# Design review: a minibinder for a Vagococcus LytTR regulator

The target was a LytTR family transcriptional regulator from Vagococcus.

Target sequence: MKLFFTTDSEQARDTTKITTHPDKQTSWQEMERALSQRKQLTVINAKNDRHVKLELQQVVAIETEGSMCNVQTLDGAMFLLNQRLKSVNEALANTRVMQINNQVMVNLDHVTQFVSASNARIELHLPNQLKYYVSRHYLKQFRRNFL

Starting binder: MYELIAEVRELISEIWELLEKFDDPDLEFRIRFLTTYVELVYKEIDSASEEEREEWREDLEEIKEYLEEVIEELKARLSQ

Computed backbone of the complex, before any changes:
Amino acid sequence: MKLFFTTDSEQARDTTKITTHPDKQTSWQEMERALSQRKQLTVINAKNDRHVKLELQQVVAIETEGSMCNVQTLDGAMFLLNQRLKSVNEALANTRVMQINNQVMVNLDHVTQFVSASNARIELHLPNQLKYYVSRHYLKQFRRNFL
Amino acid sequence: MYELIAEVRELISEIWELLEKFDDPDLEFRIRFLTTYVELVYKEIDSASEEEREEWREDLEEIKEYLEEVIEELKARLSQ
């Protein structure tokens, strides 16, 4: 398959348009599955120091812990990420995992509930009974990306 | 700014009336979030800096446009 890329500044920022010959419609499902293939994050199992690849869909939250980060997954397992949160945020730019305060990134696809809180914050509820606040500084970015 | 908030609230109210005729839990979730966000802005607007007010004005205009599009879509679906 030959691929070439073009840009269109009039296209909505959250869309991708794929145009094919009509004879290629039978391959659209396969293309959709390939494009939905998730970006991976390399983390460390603290018990044996082995590197493990996690799909971002399995990630619920990434939280600062000293000079490293903790990563919690949907099944409640926790892993270490030997990077500071700022570096992780840069690496995960344009993904559904975004920073919501100075200590925490969350996977927006796993937010199940939200409640307004004092000082222009929003309390988010995530799996595994996790609760975090979107702080005032992050509120605009959160609103734009959450939906 | 209070006028824009009132406009957005009226649009949200109209959407809830229209949604009584549909079963669309994803749209309901989105509208509940936007309501929460707008009410947060309303609560905080008087204590906000000039820069924050301008940013919230931009957000509210974006929300207003989105809500107007939702209303048009829902009314079109009712006409089918």

All structures and binding changes described here were computed, not measured.

## Helix 2 and the target's hydrophobic patch

The first variant combined R30V, Y37E and K43H. Binder R30 had touched target L147, Y37 had rested on L139 and R143, and K43 had grazed S116. Against the starting baseline, predicted binding was weaker. V30 met F146 and E37 paired with R143, but L139 lost its binder contacts, perhaps outweighing the new salt bridge.

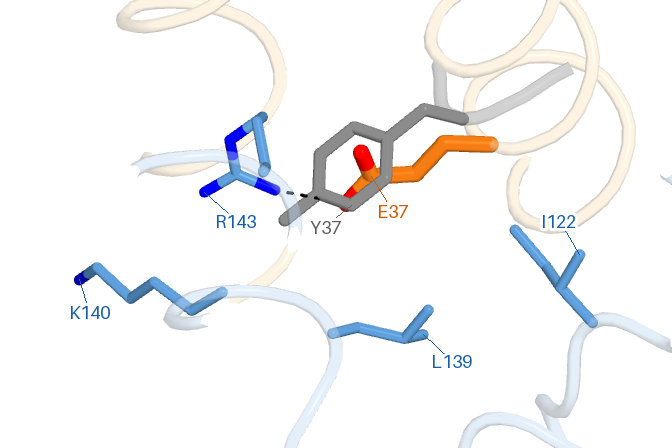
Y37E near target L139 and R143, with the old side chain gray, the new one orange and target residues blue. Here and below, any dashes link polar atoms that lie close in one sampled model; the description keeps to bonds found in a majority of the models.

Next came F29M, F33Y and K43E. Binder F29 had covered target T112, F114 and F146, while F33 sat among F114, I122, F142, R143, F146 and L147. Predicted binding moved downward. M29 lost F146, Y33 lost L147, and E43 still only grazed S116. A hydroxyl may have suited this oily pocket poorly, though it was not tested alone.

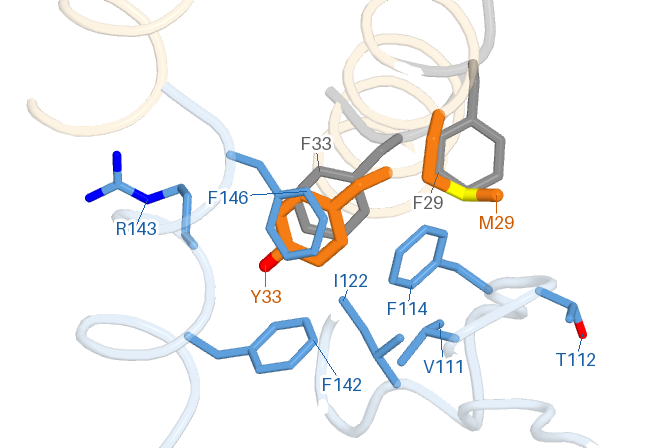
F33Y and F29M near target F114, I122, F142 and F146.

R32Y, E44R and E58K replaced binder residues that had, respectively, touched target F114, engaged A120 and R136, and paired with K140. Together they sharply reduced predicted binding. No reliable bound arrangement emerged. Both charge reversals plausibly brought repulsion from the target's basic residues.

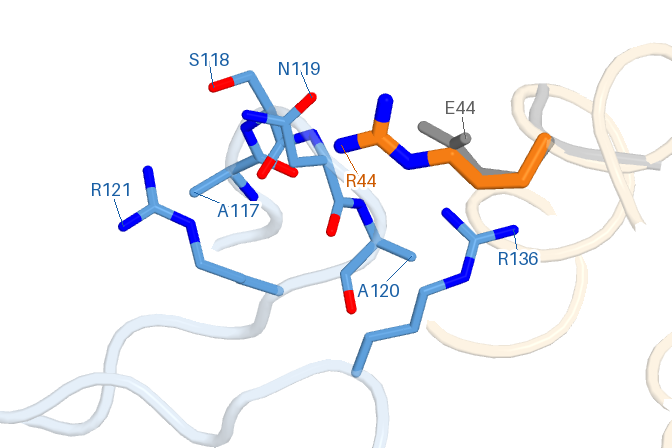
E44R, laid onto the baseline pose, near target A120 and R136.

F29M, F33L and E44K changed both phenylalanines beside target F114 and the glutamate facing R136. The model suggested this left the binder holding far less tightly. Its placement was again uncertain, so lost aromatic surface and added positive charge remained only possible explanations.

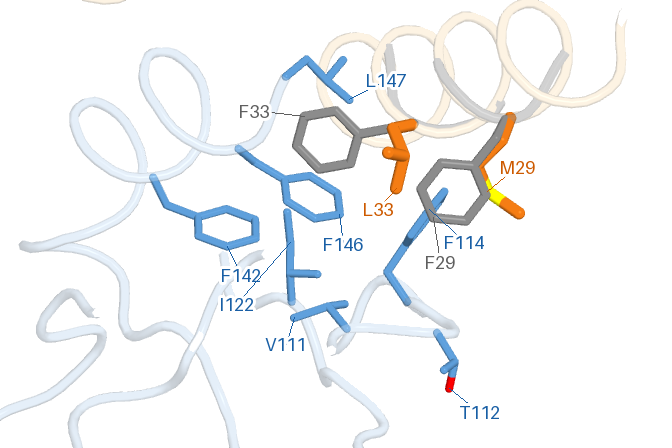
F33L and F29M, laid onto the baseline pose, near target F114, F142 and F146.

## Helix 3 and its neighbours along the target's basic helix

E52D shortened a binder side chain that had formed a salt bridge with target R136. Predicted binding improved, and this became the baseline. D52 kept the bridge while E44 lost its own to R136; F29 gained V111, and R30 moved from L147 to F146. These shifts did not clearly explain the gain.

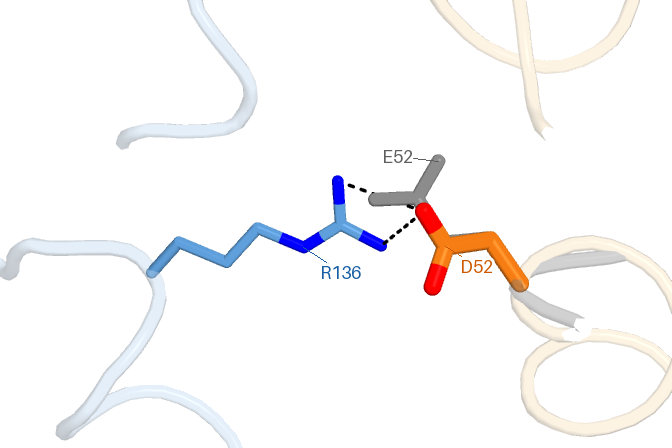
E52D beside target R136, with the old binder laid onto the new pose.

R30L, L34V and E62I followed. Binder R30 had touched target F146, L34 had touched L147, and E62 had paired with R143 while contacting L147. Against the baseline, computed binding was much weaker. L30 kept F146, but V34 scarcely reached L147 and I62 made no lasting contact. Losing the salt bridge and thinning the packing may both have contributed.

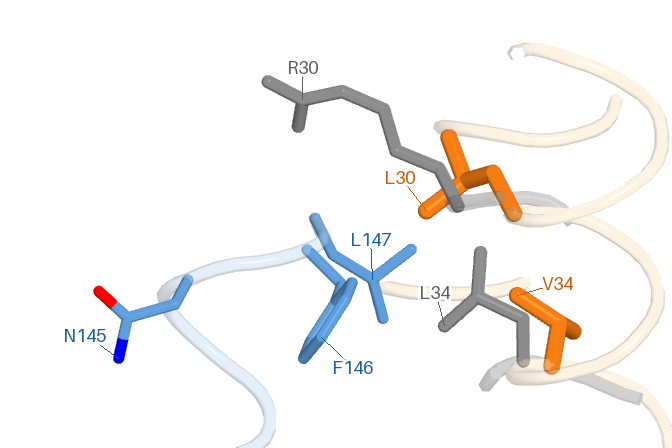
R30L and L34V near target F146 and L147.

F29L, F33M and E62W replaced the binder's rings against target F114 and F146, along with its glutamate at R143. Predicted binding fell steeply. L29 lost V111, M33 traded I122 for L147, and W62 lay against R143 without balancing its charge. The aliphatic replacements may also have filled the patch less well.

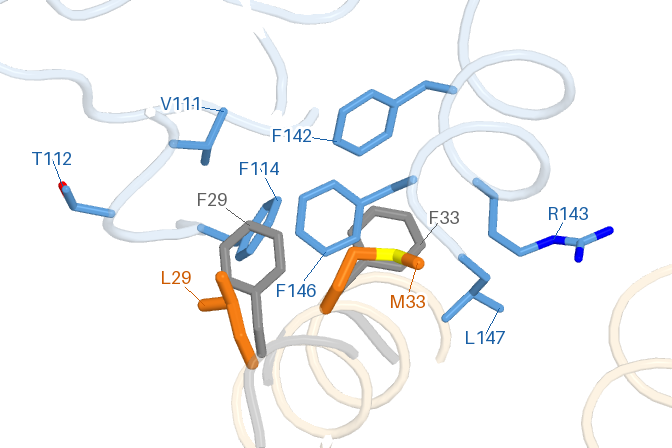
F33M and F29L near target F114, F142 and F146.

Y66F removed the hydroxyl from a binder ring resting on target L147. It boosted predicted binding and joined the baseline. F66 kept that contact, and R30 gained a hydrogen bond to the F146 backbone. A fully nonpolar ring probably suited the neighbouring leucine better.

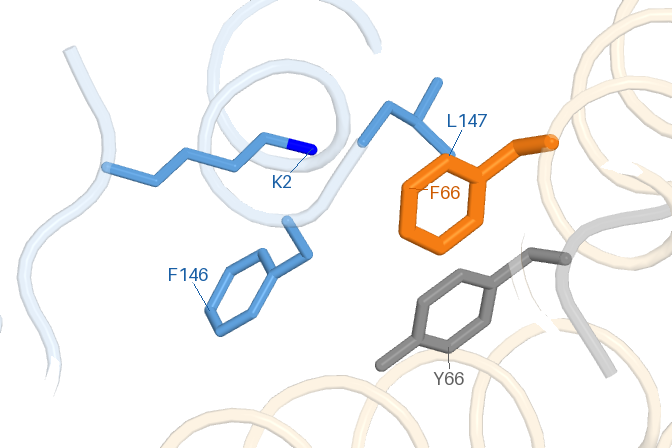
Y66F near target F146 and L147.

D52E restored the binder's longer acid opposite target R136. In the model, binding was about as tight as before, and D52 stayed. The salt bridge persisted, and the equivalence cast doubt on any general advantage for aspartate here.

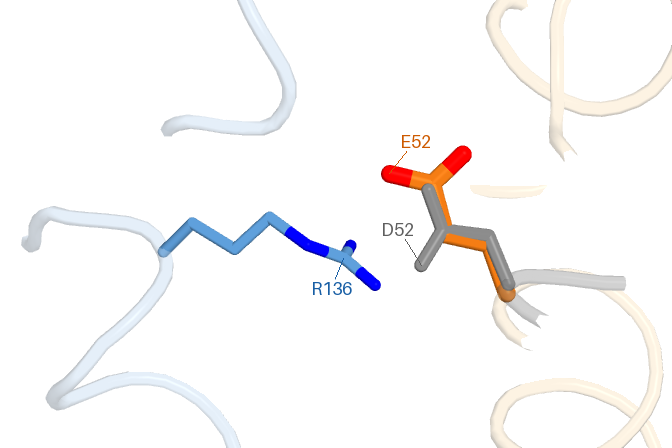
D52E beside target R136.

## The surface around target A120, I122 and R136

Y37W, E55W and I63W introduced tryptophans where the binder had contacted target L139 and R143, brushed K140, and brushed R143 and L147, respectively. Predicted binding deteriorated greatly. The binder shifted, with W37 on I122, L139 and F142, W55 on R136 and W63 on R143. The added bulk probably prevented the original fit.

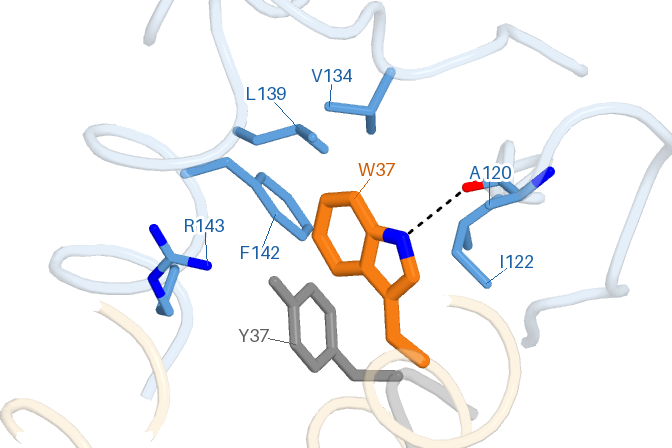
Y37W near target I122, L139, F142 and R143.

E44G removed a binder side chain that had touched target A120 and hydrogen-bonded to its backbone. Predicted binding was equivalent, and the baseline stood. G44 made no persistent contact, suggesting that the glutamate was dispensable. If position 44 contributed to the earlier losses, added positive charge was the likelier cause.

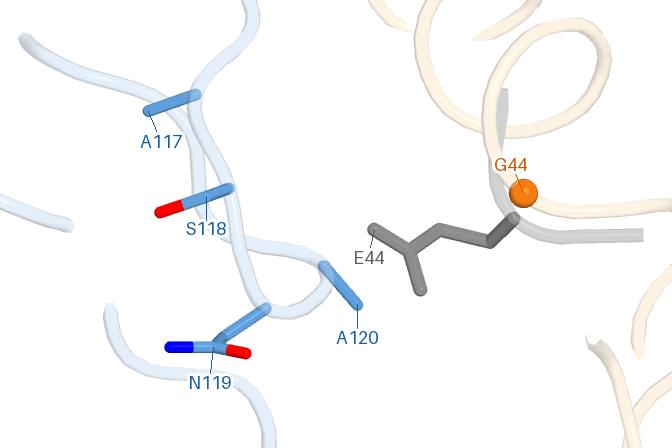
E44G near target N119 and A120.

Y37I replaced the binder tyrosine lying against target L139 and R143. Computed binding dropped sharply. I37 touched I122 and F142 instead, the binder moved, F33 lost R143, and binder R30 approached the like-charged target R33. Tyrosine's shape apparently helped seat the helix, consistent with the losses in the glutamate and tryptophan variants.

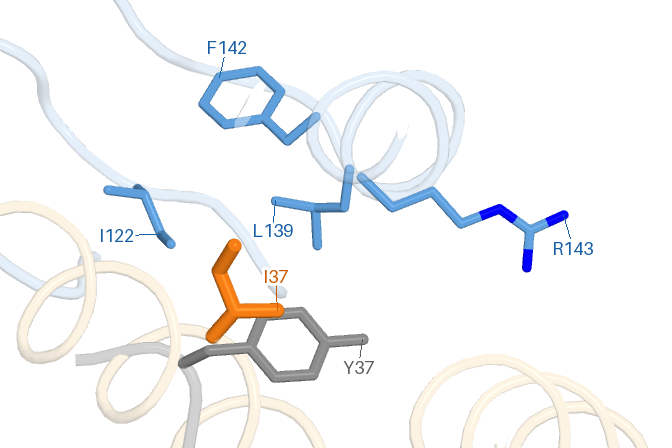
Y37I near target I122, L139, F142 and R143.

D52S removed the binder charge paired with target R136. It did not appreciably alter predicted binding and was not retained. S52 hydrogen-bonded to R136 and binder W56 touched it too, perhaps compensating for the bridge.

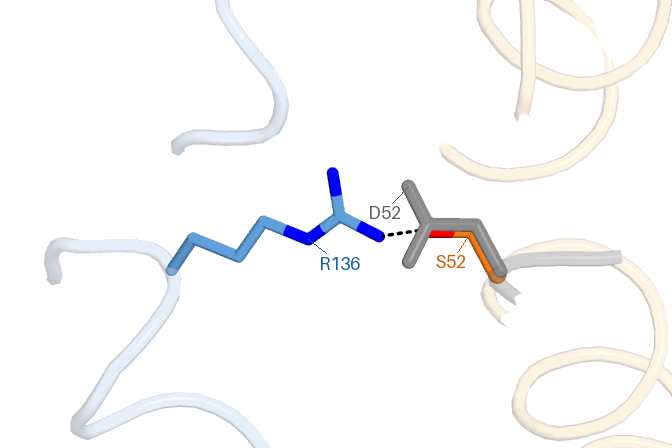
D52S beside target R136.

T36A, L40M and D59A came together. Binder T36 had touched target F114, V115, S116 and I122; L40 had touched A120, R121, I122 and L139; and D59 had paired with R143. The model had this variant binding more tightly, and all three changes entered the baseline.

A36 kept F114 and V115, M40 lay across S116, A120 and I122, and A59 touched R143 without a bridge. Binder F33 also gained L139, and E44 gained N119. A small residue beside a flexible one may have let helix 2 settle better, but no change could be credited individually.

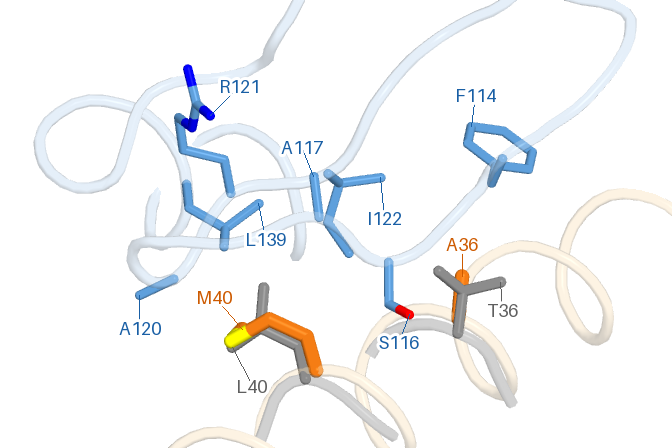
L40M and T36A near target F114, S116, A120 and I122.

## Helix 1 and the surface near target L147

R9Q changed a binder helix 1 residue with no lasting target contact. Predicted binding held steady, so R9 remained. Q9 made no such contact either, which probably explained the indifference.

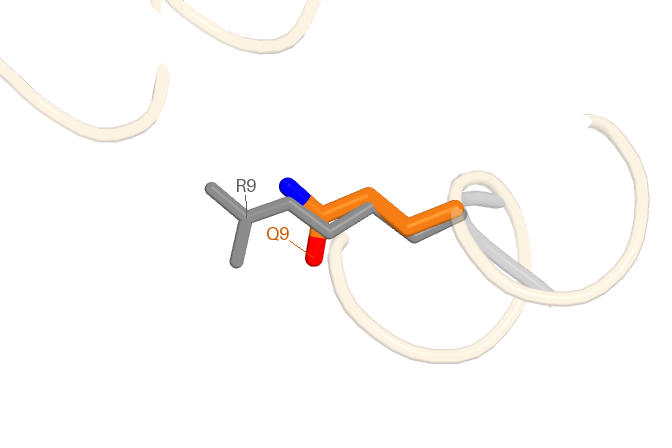
R9Q, with no target residue close enough to draw.

L34F enlarged a binder residue touching target L147. Against the baseline, predicted binding was equivalent, and the change was set aside. F34 added F146, while binder D26 lost a salt bridge to target R33; these effects may have cancelled.

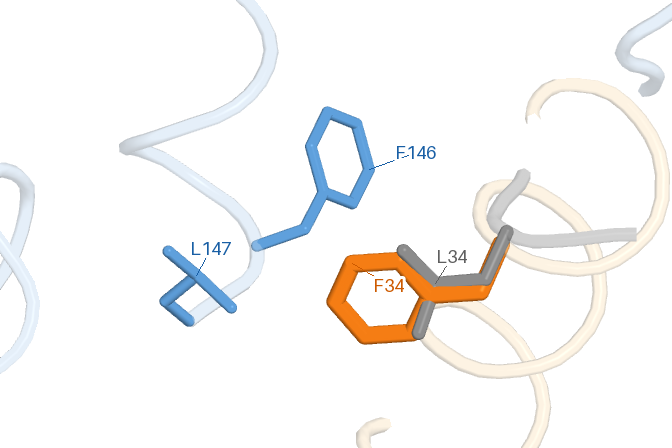
L34F near target F146 and L147.

R32G, L34F and T35K changed binder positions that had, respectively, grazed target F114, touched L147 and made no steady contact. Computed binding moved in neither direction, leaving the baseline intact. F34 again reached F146, while positions 32 and 35 stayed marginal and so probably contributed little.

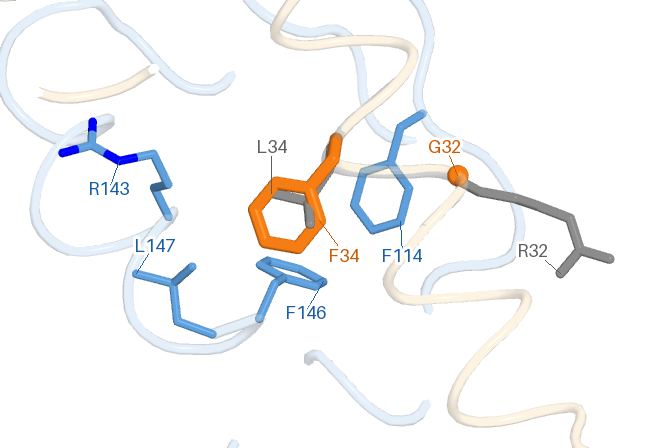
L34F and R32G near target F114, F146 and L147.

## The resulting interface

The best design carried T36A, L40M, E52D, D59A and Y66F. It was predicted to bind far better than the start, with a confidently modelled interface.

Final binder: MYELIAEVRELISEIWELLEKFDDPDLEFRIRFLTAYVEMVYKEIDSASEEDREEWREALEEIKEFLEEVIEELKARLSQ

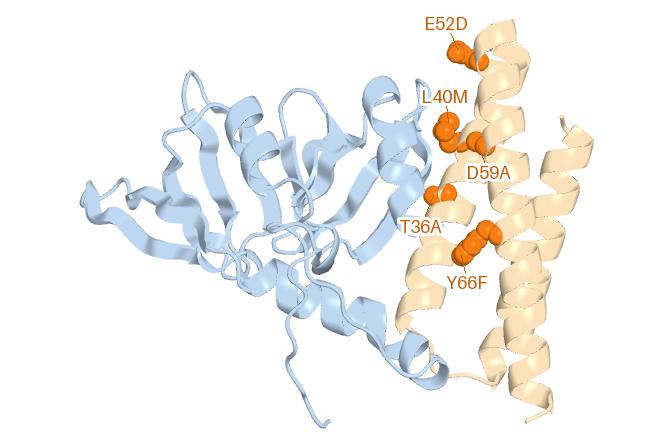
The final complex, with the target pale blue, the binder pale orange and side chains differing from the start as orange spheres.

The predictions favored a hydrophobic centre on binder helix 2. Phenylalanines at 29 and 33 covered the target patch around F114 and F146, although they were only ever replaced in combinations. Tyrosine at 37, against target L139 and R143, had direct support from a single change, as did phenylalanine at 66 against L147. Alanine at 36, methionine at 40 and alanine at 59 were favored as a set.

Around that centre, the predictions favored keeping binder E62 opposite target R143, though it too was never tested alone. Position 52 accepted an acid or serine facing R136, position 34 accepted leucine or phenylalanine, and positions 9, 32, 35 and 44 tolerated the neutral-outcome changes described above. The predictions argued against replacing Y37, crowding the interface with tryptophans, or turning the binder's acids into bases opposite target R136 and K140.